Client: How can a nanobody grip a site made largely of charged and polar side chains and loop backbone, all of which water already solvates well? The target is a tail-completion protein from unclassified Caudoviricetes.

Target: MYSEINILIRKEINSKSITYKGSELEHVWISNQKTEDGPYAQVSTELADPVSQEVGFDASQNISGFIQFLVKLPESDTGLNYYVNEIAQQYFVAFPAQSKTVDGLTIEYLPSGRPLEGREAGYYTVTVRVGFNIYYCV

Starting nanobody: QLQLVESGGGLVQAGGSMRLSCAASGFSDDFAMGWHRQAPGKQRELVAKIFDDSTYYDDSVKGRFTISRDNTKNTVYLQMNSLKVEDTAVYYCAARDLDGEPVENYWGQGTQVTVSS

Predicted starting complex, target first:
Amino acid sequence: MYSEINILIRKEINSKSITYKGSELEHVWISNQKTEDGPYAQVSTELADPVSQEVGFDASQNISGFIQFLVKLPESDTGLNYYVNEIAQQYFVAFPAQSKTVDGLTIEYLPSGRPLEGREAGYYTVTVRVGFNIYYCV
Amino acid sequence: QLQLVESGGGLVQAGGSMRLSCAASGFSDDFAMGWHRQAPGKQRELVAKIFDDSTYYDDSVKGRFTISRDNTKNTVYLQMNSLKVEDTAVYYCAARDLDGEPVENYWGQGTQVTVSS
């Protein structure tokens, strides 16, 4: 069940195309380490416990959560304020607030929250969170 | 053995057309395919990508290039029309296994496309 949801989320992310200055932005899962410098997005997911919508067998389940994209652009690059906002907009277009069915699971994307700009050593950053609900039968 | 076999590059005059092909083998049913290009002195850039019925195009090629896929042959095509000198680059086929980790592209050897004025 959770493994199928993790696979669905990976497929959703891997099927999208997010770019920085024309090159595809690398996505690195938080469980992995980046081995080279350069622009990338660190990806993580947070899942809540399932909430049953019906009692008995054939009851549907609802798992809520969000995907977090921590976009990291080298602080030595120029135009960073423009690019972090342009990248955030690409995520909003890639994950519009609507539902779709993938591999027998229905994922409902929620309206995106405000992106949050920041800094960390060597990078100018923006955090984009994409909320969702996933519906399935047990 | 994962394998990408590219074909179709060469020399063409501006305004002309060219079709690139890339055959994939050894991949699962859940993989995306696409084309990237690298001009001299530039970074490798995404041109077009296809997964299922979804397509992506870089703004510089929209309306001129068409990506398509033959699922019976696991082959992706890039039809390039109205070619411009700035389309000159080495074009690389890419495939991405959507079920696995890490999320990395597998790359073809590249094929040169040269557009003369």
């Amino acid at each position: 069940m959770y493994s199928e949801i993790n696979i669905l989320i990976r497929k959703e992310i891997n099927s999208k195309s997010i770019t920085y200055k024309g090159s595809e932005l690398e996505h690195v899962w938080i469980s992995n380490q980046k081995t080279e410098d350069g622009p990338y997005a660190q990806v993580s997911t947070e899942l809540a416990d399932p909430v049953s919508q019906e009692v008995g067998f054939d009851a549907s389940q609802n798992i809520s959560g969000f995907i977090q994209f921590l976009v990291k652009l080298p602080e030595s690059d120029t135009g960073l304020n423009y690019y972090v906002n342009e990248i955030a907009q690409q995520y909003f277009v890639a994950f519009p607030a609507q539902s779709k069915t993938v591999d027998g699971l229905t994922i409902e994307y929620l309206p995106s929250g405000r992106p949050l700009e920041g800094r960390e050593a060597g990078y100018y950053t923006v955090t984009v969170r994409v909320g969702f609900n996933i519906y399935y039968c047990v | 053995q994962l394998q990408l076999v590219e074909s179709g590059g060469g020399l063409v005059q501006a305004g002309g057309s060219m079709r690139l092909s890339c055959a994939a083998s050894g991949f699962s049913d859940d993989f995306a395919m696409g084309w990237h290009r690298q001009a001299p002195g530039k970074q490798r850039e995404l041109v077009a990508k296809i997964f299922d019925d979804s397509t992506y195009y870089d703004d510089s090629v929209k309306g001129r290039f068409t990506i398509s896929r033959d699922n019976t042959k696991n082959t992706v095509y890039l039809q390039m029309n109205s070619l411009k000198v700035e389309d000159t680059a080495v074009y690389y086929c890419a495939a991405r296994d959507l079920d696995g980790e890490p999320v990395e592209n597998y790359w073809g050897q590249g094929t040169q496309v040269t557009v003369s004025s």

Consultant: It has to repay the displaced water with hydrogen bonds, charge pairs and packing. Every structure and outcome here is computed by comparing modelled interfaces, not measured. Numbering runs sequentially along each chain, and swaps are always in the binder.

Client: Does the first round, p.Phe51Tyr, p.Tyr56Lys and p.Leu98Val, leave binding increased, decreased or unchanged?

Consultant: Greatly increased, by prediction. In CDR2, Tyr51 rests against target Ser15 as phenylalanine did. Lys56 keeps tyrosine's contact with target Ser17 and adds hydrogen bonds to its backbone and to Gln90. In CDR3, Val98 retains leucine's contacts with target Lys11 and Asn14, adding Ser15 and a backbone bond to Asn14. The new bonds may help, but no swap is isolated. All three enter the working design.

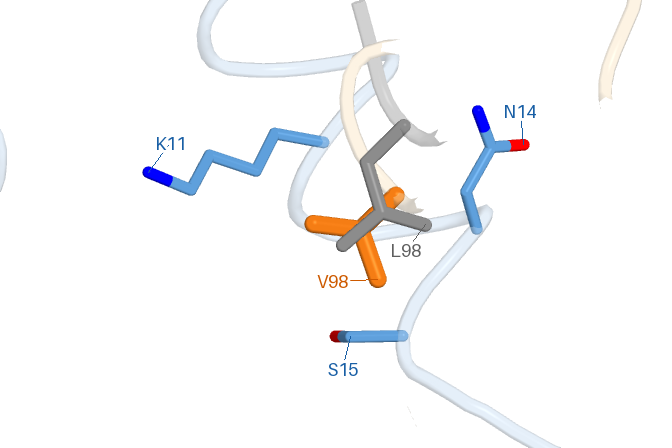
The p.Leu98Val swap, old side chain gray and new orange, with target Lys11, Asn14 and Ser15 in blue. Here and below, any dashes link polar atoms that lie close in one sampled model; the text counts only contacts that most of the models share.

Client: What happens with p.Asp97Tyr, p.Val98Ser and p.Val103His?

Consultant: Predicted binding falls sharply, so they are dropped. Binder Asp97 and Val103 only graze target Asn14, making lost Val98 packing a plausible cause, but the variant has no reliable pose to inspect.

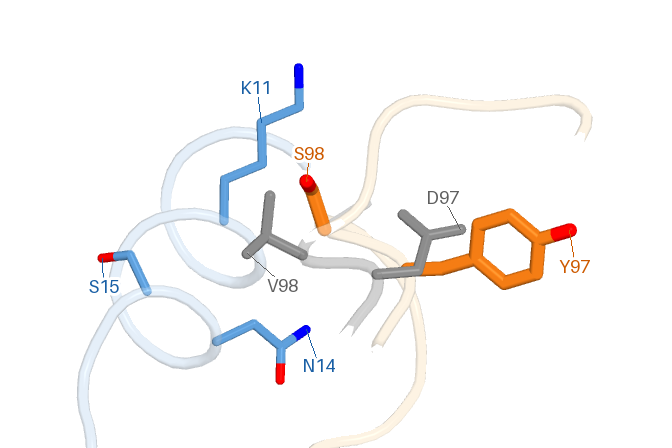
The p.Val98Ser and p.Asp97Tyr swaps with target Lys11, Asn14 and Ser15.

Client: Can p.Lys49Thr be regarded as beneficial?

Consultant: Yes, it is predicted to help, and it is kept. This CDR2 lysine hydrogen-bonds to target Ser17 and forms a salt bridge with Glu24, whereas threonine scarcely reaches Ser17. Lost contacts don't explain a gain. Perhaps lysine is costly to bury near binder Arg96, which also pairs with that glutamate.

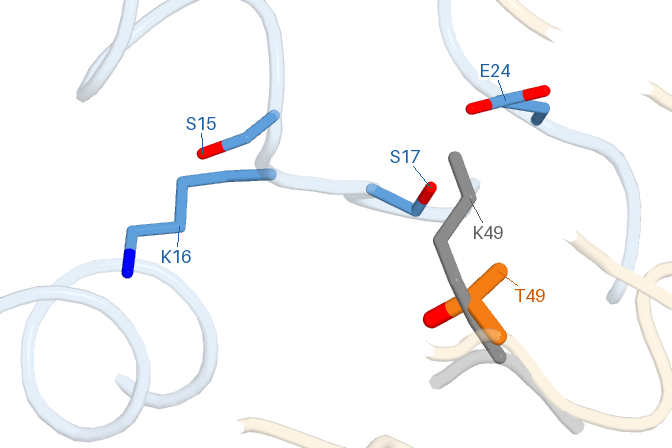
The p.Lys49Thr swap with target Ser17 and Glu24.

Client: How do p.Thr49Lys, p.Asp52Arg and p.Asp99Thr stack up against the working design?

Consultant: Far behind in the prediction, with no dependable pose. Binder Asp99 had paired with target Lys11, while Asp52 had no steady partner. Each swap adds net positive charge, which may suit this lysine-bearing site poorly.

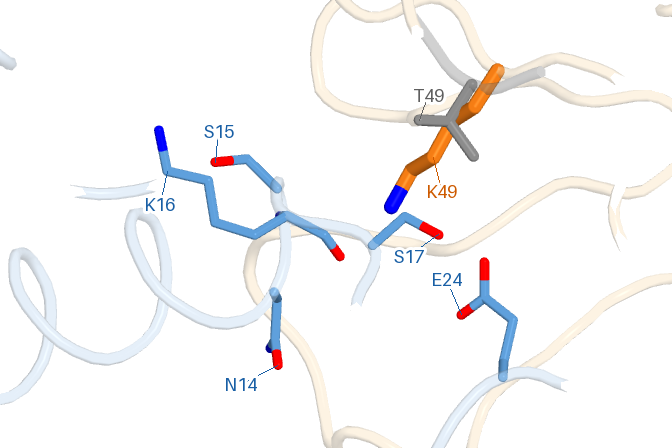
The p.Thr49Lys swap with target Lys16, Ser17 and Glu24.

Client: How would you classify p.Met33Val, p.Asp99Thr and p.Gly100Leu?

Consultant: Predicted binding is increased, and all three carry forward. Binder Thr99 gives up the salt bridge to target Lys11 but still lies against it, while binder Asp30 picks up that pairing. Leu100 makes a backbone hydrogen bond to target Asn14, which glycine only brushed, possibly reflecting a less flexible CDR3. Position 33 in CDR1 has no steady contact either way. The credit belongs to the set.

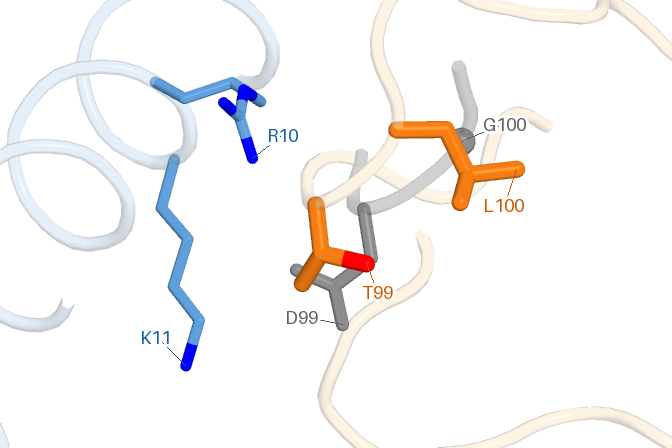
The p.Asp99Thr and p.Gly100Leu swaps with target Arg10 and Lys11.

Client: Suppose p.Arg96Gln, p.Val98Glu and p.Glu101Trp go in. What happens?

Consultant: Modelled binding drops steeply, and no trustworthy pose emerges. Binder Arg96 had bonded to the target's Asn14 and Lys16 backbone, Ser17 and Glu24, and binder Glu101 had paired with target Arg10. Both charges vanish while a carboxylate replaces Val98's packing surface, so blame cannot be assigned.

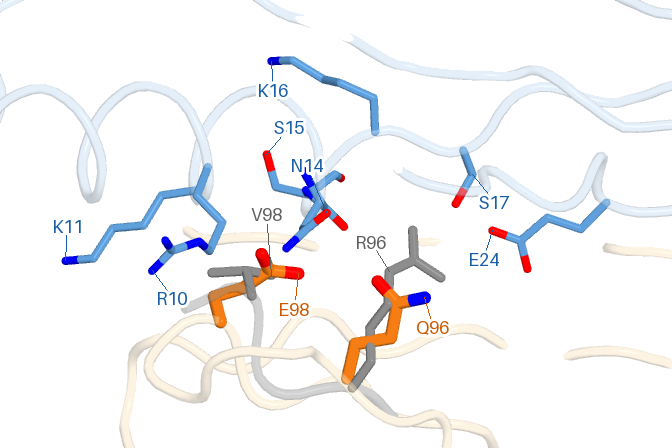
The p.Val98Glu and p.Arg96Gln swaps, overlaid on the earlier pose, with target Asn14, Lys16 and Glu24.

Client: Is p.Tyr51Leu beneficial?

Consultant: No, it is predicted to be very detrimental. The variant cannot be placed reliably, but I infer that target Ser15 suits a flat ring better than a branched side chain.

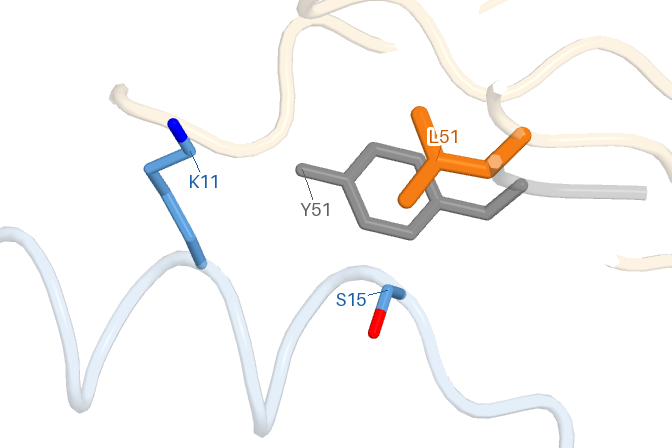
The p.Tyr51Leu swap with target Lys11 and Ser15.

Client: Where do p.Phe31Tyr, p.Thr99Ser and p.Val103Arg stand against the working design?

Consultant: Roughly level, as modelled, and they are not adopted. Valine touched target Asn14; arginine also reaches the target's His27, Glu24 and the backbone of Ile13 and Lys16. Binder Ser99 adds a backbone bond to target Arg10, while position 31 stays unengaged. Desolvation may cancel what the new bonds earn.

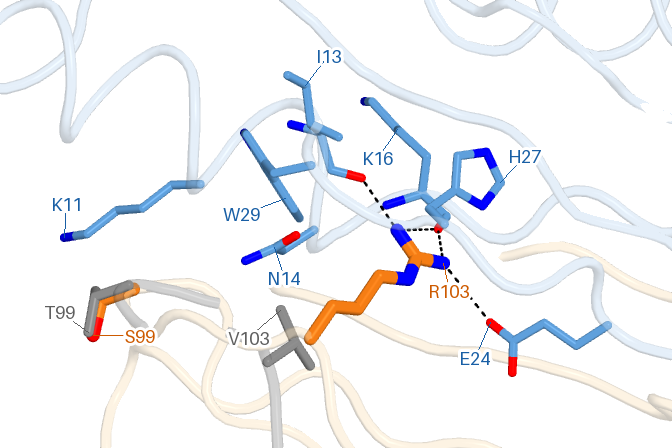
The p.Val103Arg and p.Thr99Ser swaps with target Lys11, Ile13, Glu24 and His27.

Client: Is binding increased, decreased or unchanged by p.Asp30Glu, p.Ala32Tyr and p.Thr99Tyr?

Consultant: Greatly decreased, by prediction. Binder Glu30 keeps the bridge to target Lys11, Tyr32 reaches target Ser15, Lys16 and Ser17, and Tyr99 adds target Ile7 and Arg10. However, binder Lys56 and Arg96 lose their respective bonds to target Gln90 and Ser17. The added bulk may shift the binder out of register.

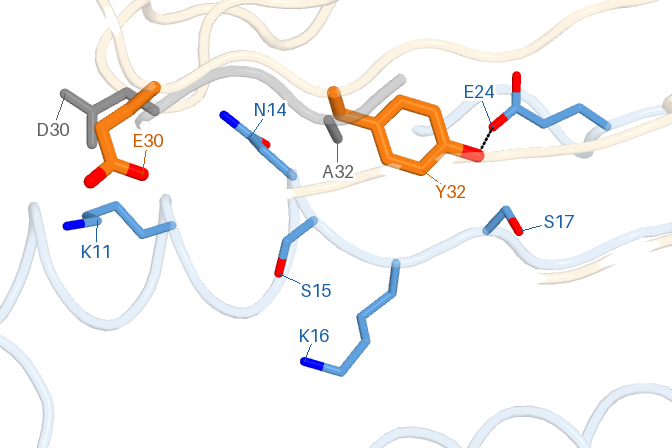
The p.Ala32Tyr and p.Asp30Glu swaps with target Lys11, Ser15, Lys16 and Ser17.

Client: What follows from p.Tyr51Leu, p.Thr99Tyr and p.Glu101Gln?

Consultant: Expected binding decreases greatly, without a credible pose. Losing the ring against target Ser15 was damaging alone and could suffice here, so this round says little about the swaps facing target Lys11 and Arg10.

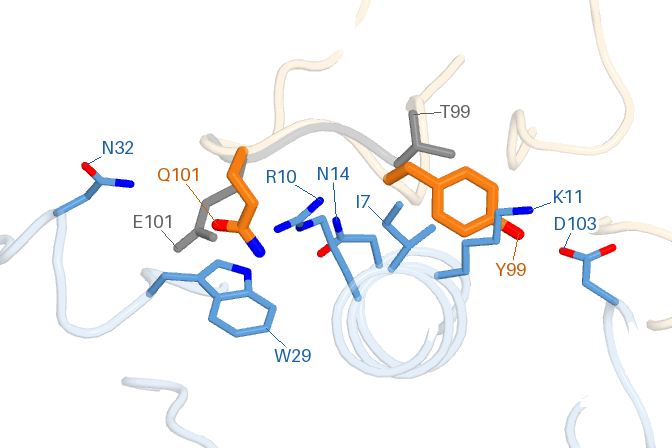
The p.Glu101Gln and p.Thr99Tyr swaps, overlaid on the earlier pose, with target Arg10, Lys11 and Trp29.

Client: Do p.Asp30Ile, p.Tyr51Ile and p.Pro102Leu benefit engagement?

Consultant: No, the predicted harm is large and the placement uncertain. The binder loses both its charge partner for target Lys11 and its ring against Ser15. Either seems a likelier cause than losing binder Pro102, which only skims target Asn32.

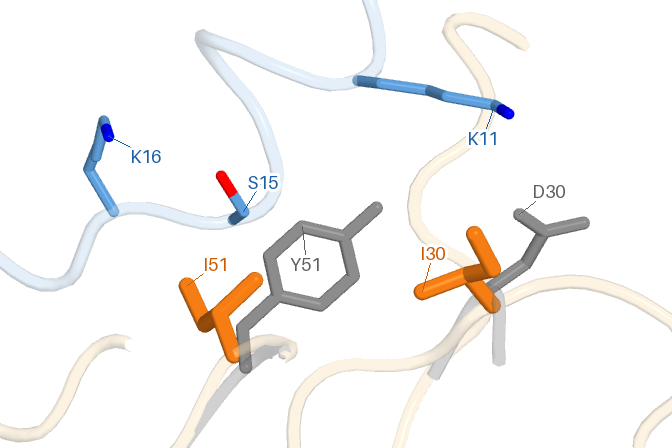
The p.Tyr51Ile and p.Asp30Ile swaps, overlaid on the earlier pose, with target Lys11, Ser15 and Lys16.

Client: How does p.Val98Asn compare with the working design?

Consultant: Far behind in predicted binding, with no settled pose. Valine nestles among target Lys11, Asn14 and Ser15. Asparagine is similar in size but polar, suggesting that this spot wants a nonpolar surface. The serine and glutamate rounds fit that reading.

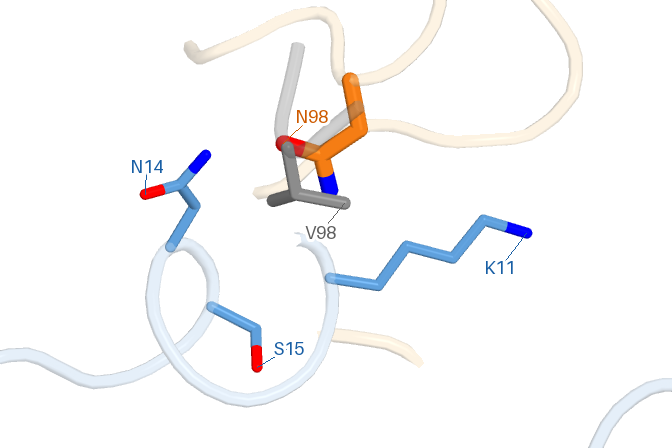
The p.Val98Asn swap, overlaid on the earlier pose, with target Lys11, Asn14 and Ser15.

Client: How would you classify p.Thr49Lys, p.Leu100Glu and p.Asn105Tyr?

Consultant: Computed binding is decreased. Binder Lys49 bonds to the target's Ser15 to Ser17 stretch, Tyr105 newly engages target Glu24, and Glu100 keeps the backbone bond to target Asn14. Yet binder Arg96 loses target Ser17, so lysine may compete with it, though the other swaps could contribute.

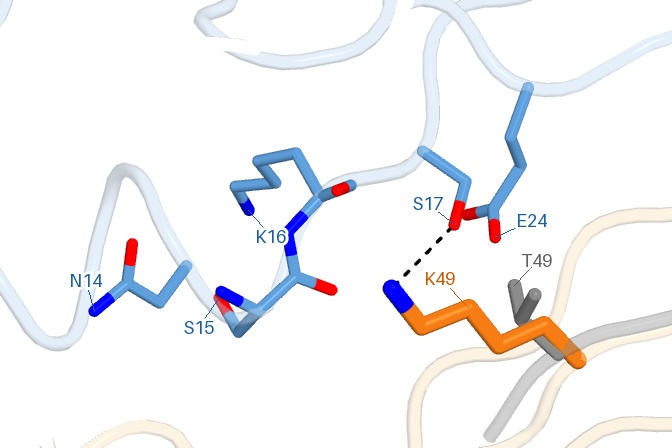
The p.Thr49Lys swap with target Ser15, Lys16 and Ser17.

Client: What happens if p.Glu101Lys is introduced?

Consultant: Predicted binding stays about the same, so glutamate remains. Lysine forfeits the salt bridge to target Arg10 and the hydrogen bond to Ser31, but still lies against Arg10 and Trp29. That packing may matter more than charge.

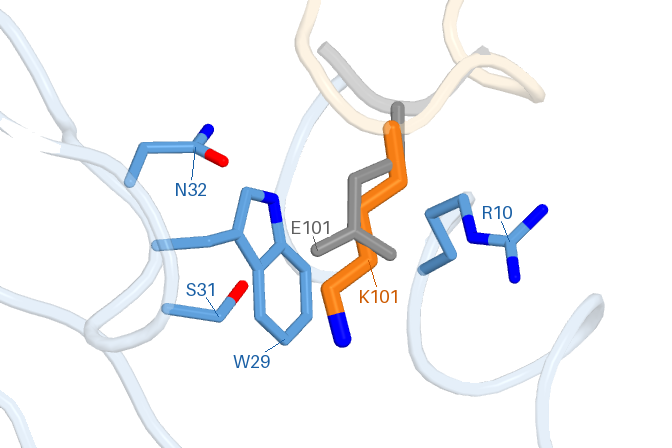
The p.Glu101Lys swap with target Arg10, Trp29 and Ser31.

Client: Can p.Val103Ile be called beneficial?

Consultant: No, it is inconsequential in the prediction and is not kept. Both side chains touch target Asn14, and the extra carbon finds no new partner.

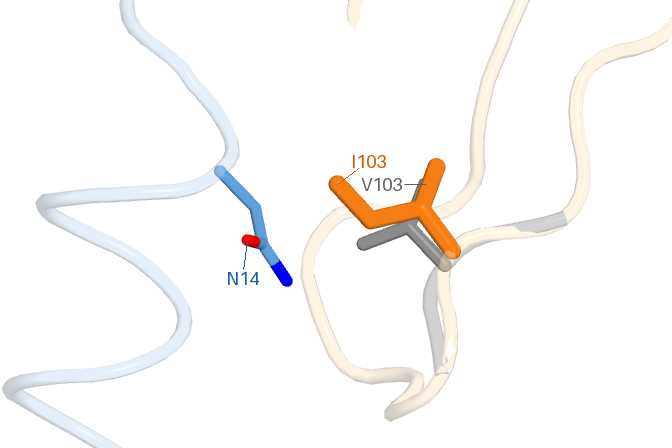
The p.Val103Ile swap with target Asn14.

Client: How do p.Tyr51Phe, p.Lys56Glu and p.Glu101Leu stack up?

Consultant: Roughly level in predicted binding, so the working design stands. Binder Phe51 keeps a ring on target Ser15, and Leu101 still meets target Arg10 and Trp29. Glu56 loses lysine's bonds to target Ser17 and Gln90, suggesting they are dispensable in this combination.

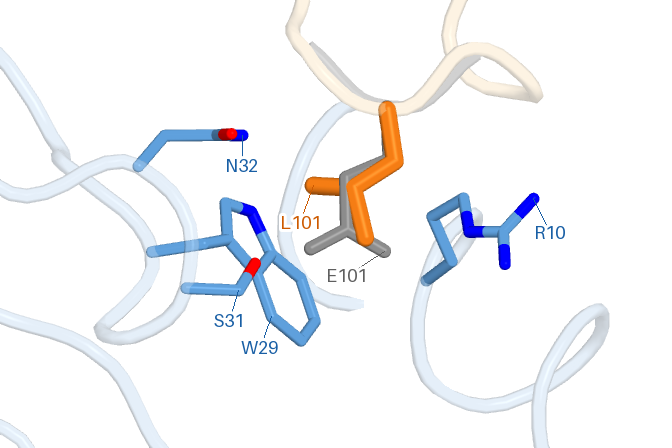
The p.Glu101Leu swap with target Arg10, Trp29 and Ser31.

Client: Which design comes out best overall?

Consultant: The one carrying p.Met33Val, p.Lys49Thr, p.Phe51Tyr, p.Tyr56Lys, p.Leu98Val, p.Asp99Thr and p.Gly100Leu. It is predicted to bind far better than the start, with a confidently modelled interface.

Final nanobody: QLQLVESGGGLVQAGGSMRLSCAASGFSDDFAVGWHRQAPGKQRELVATIYDDSTKYDDSVKGRFTISRDNTKNTVYLQMNSLKVEDTAVYYCAARDVTLEPVENYWGQGTQVTVSS

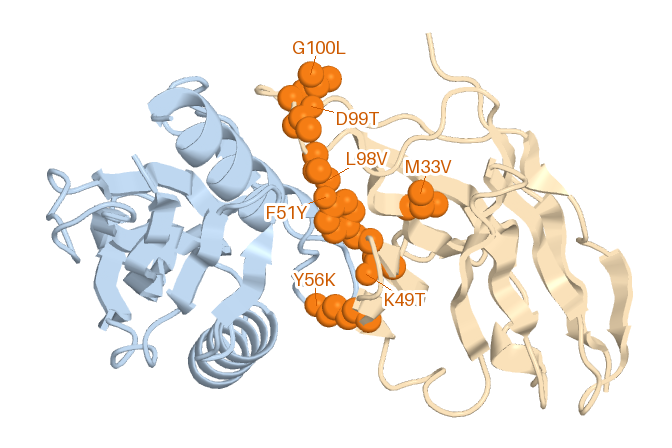
The whole final complex, target pale blue and binder pale orange, with side chains changed from the start as orange spheres.

Client: So what does this target want from a binder?

Consultant: The predictions most clearly favor an aromatic ring at binder position 51 against target Ser15, a nonpolar residue such as valine at 98, and threonine over lysine at 49. With less direct evidence, they favor keeping binder Arg96 on the target's backbone and Glu24, Asp30 on target Lys11, and the backbone bond from 100 to target Asn14. Framework residues 44 to 46 also hold the target's Gly22 and Ser23. Binder positions 101 and 103 tolerate several side chains that preserve packing. Avoid aliphatic residues at 51, polar ones at 98 and combined enlargement at 30, 32 and 99, and don't assume that extra hydrogen bonds mean better predicted binding.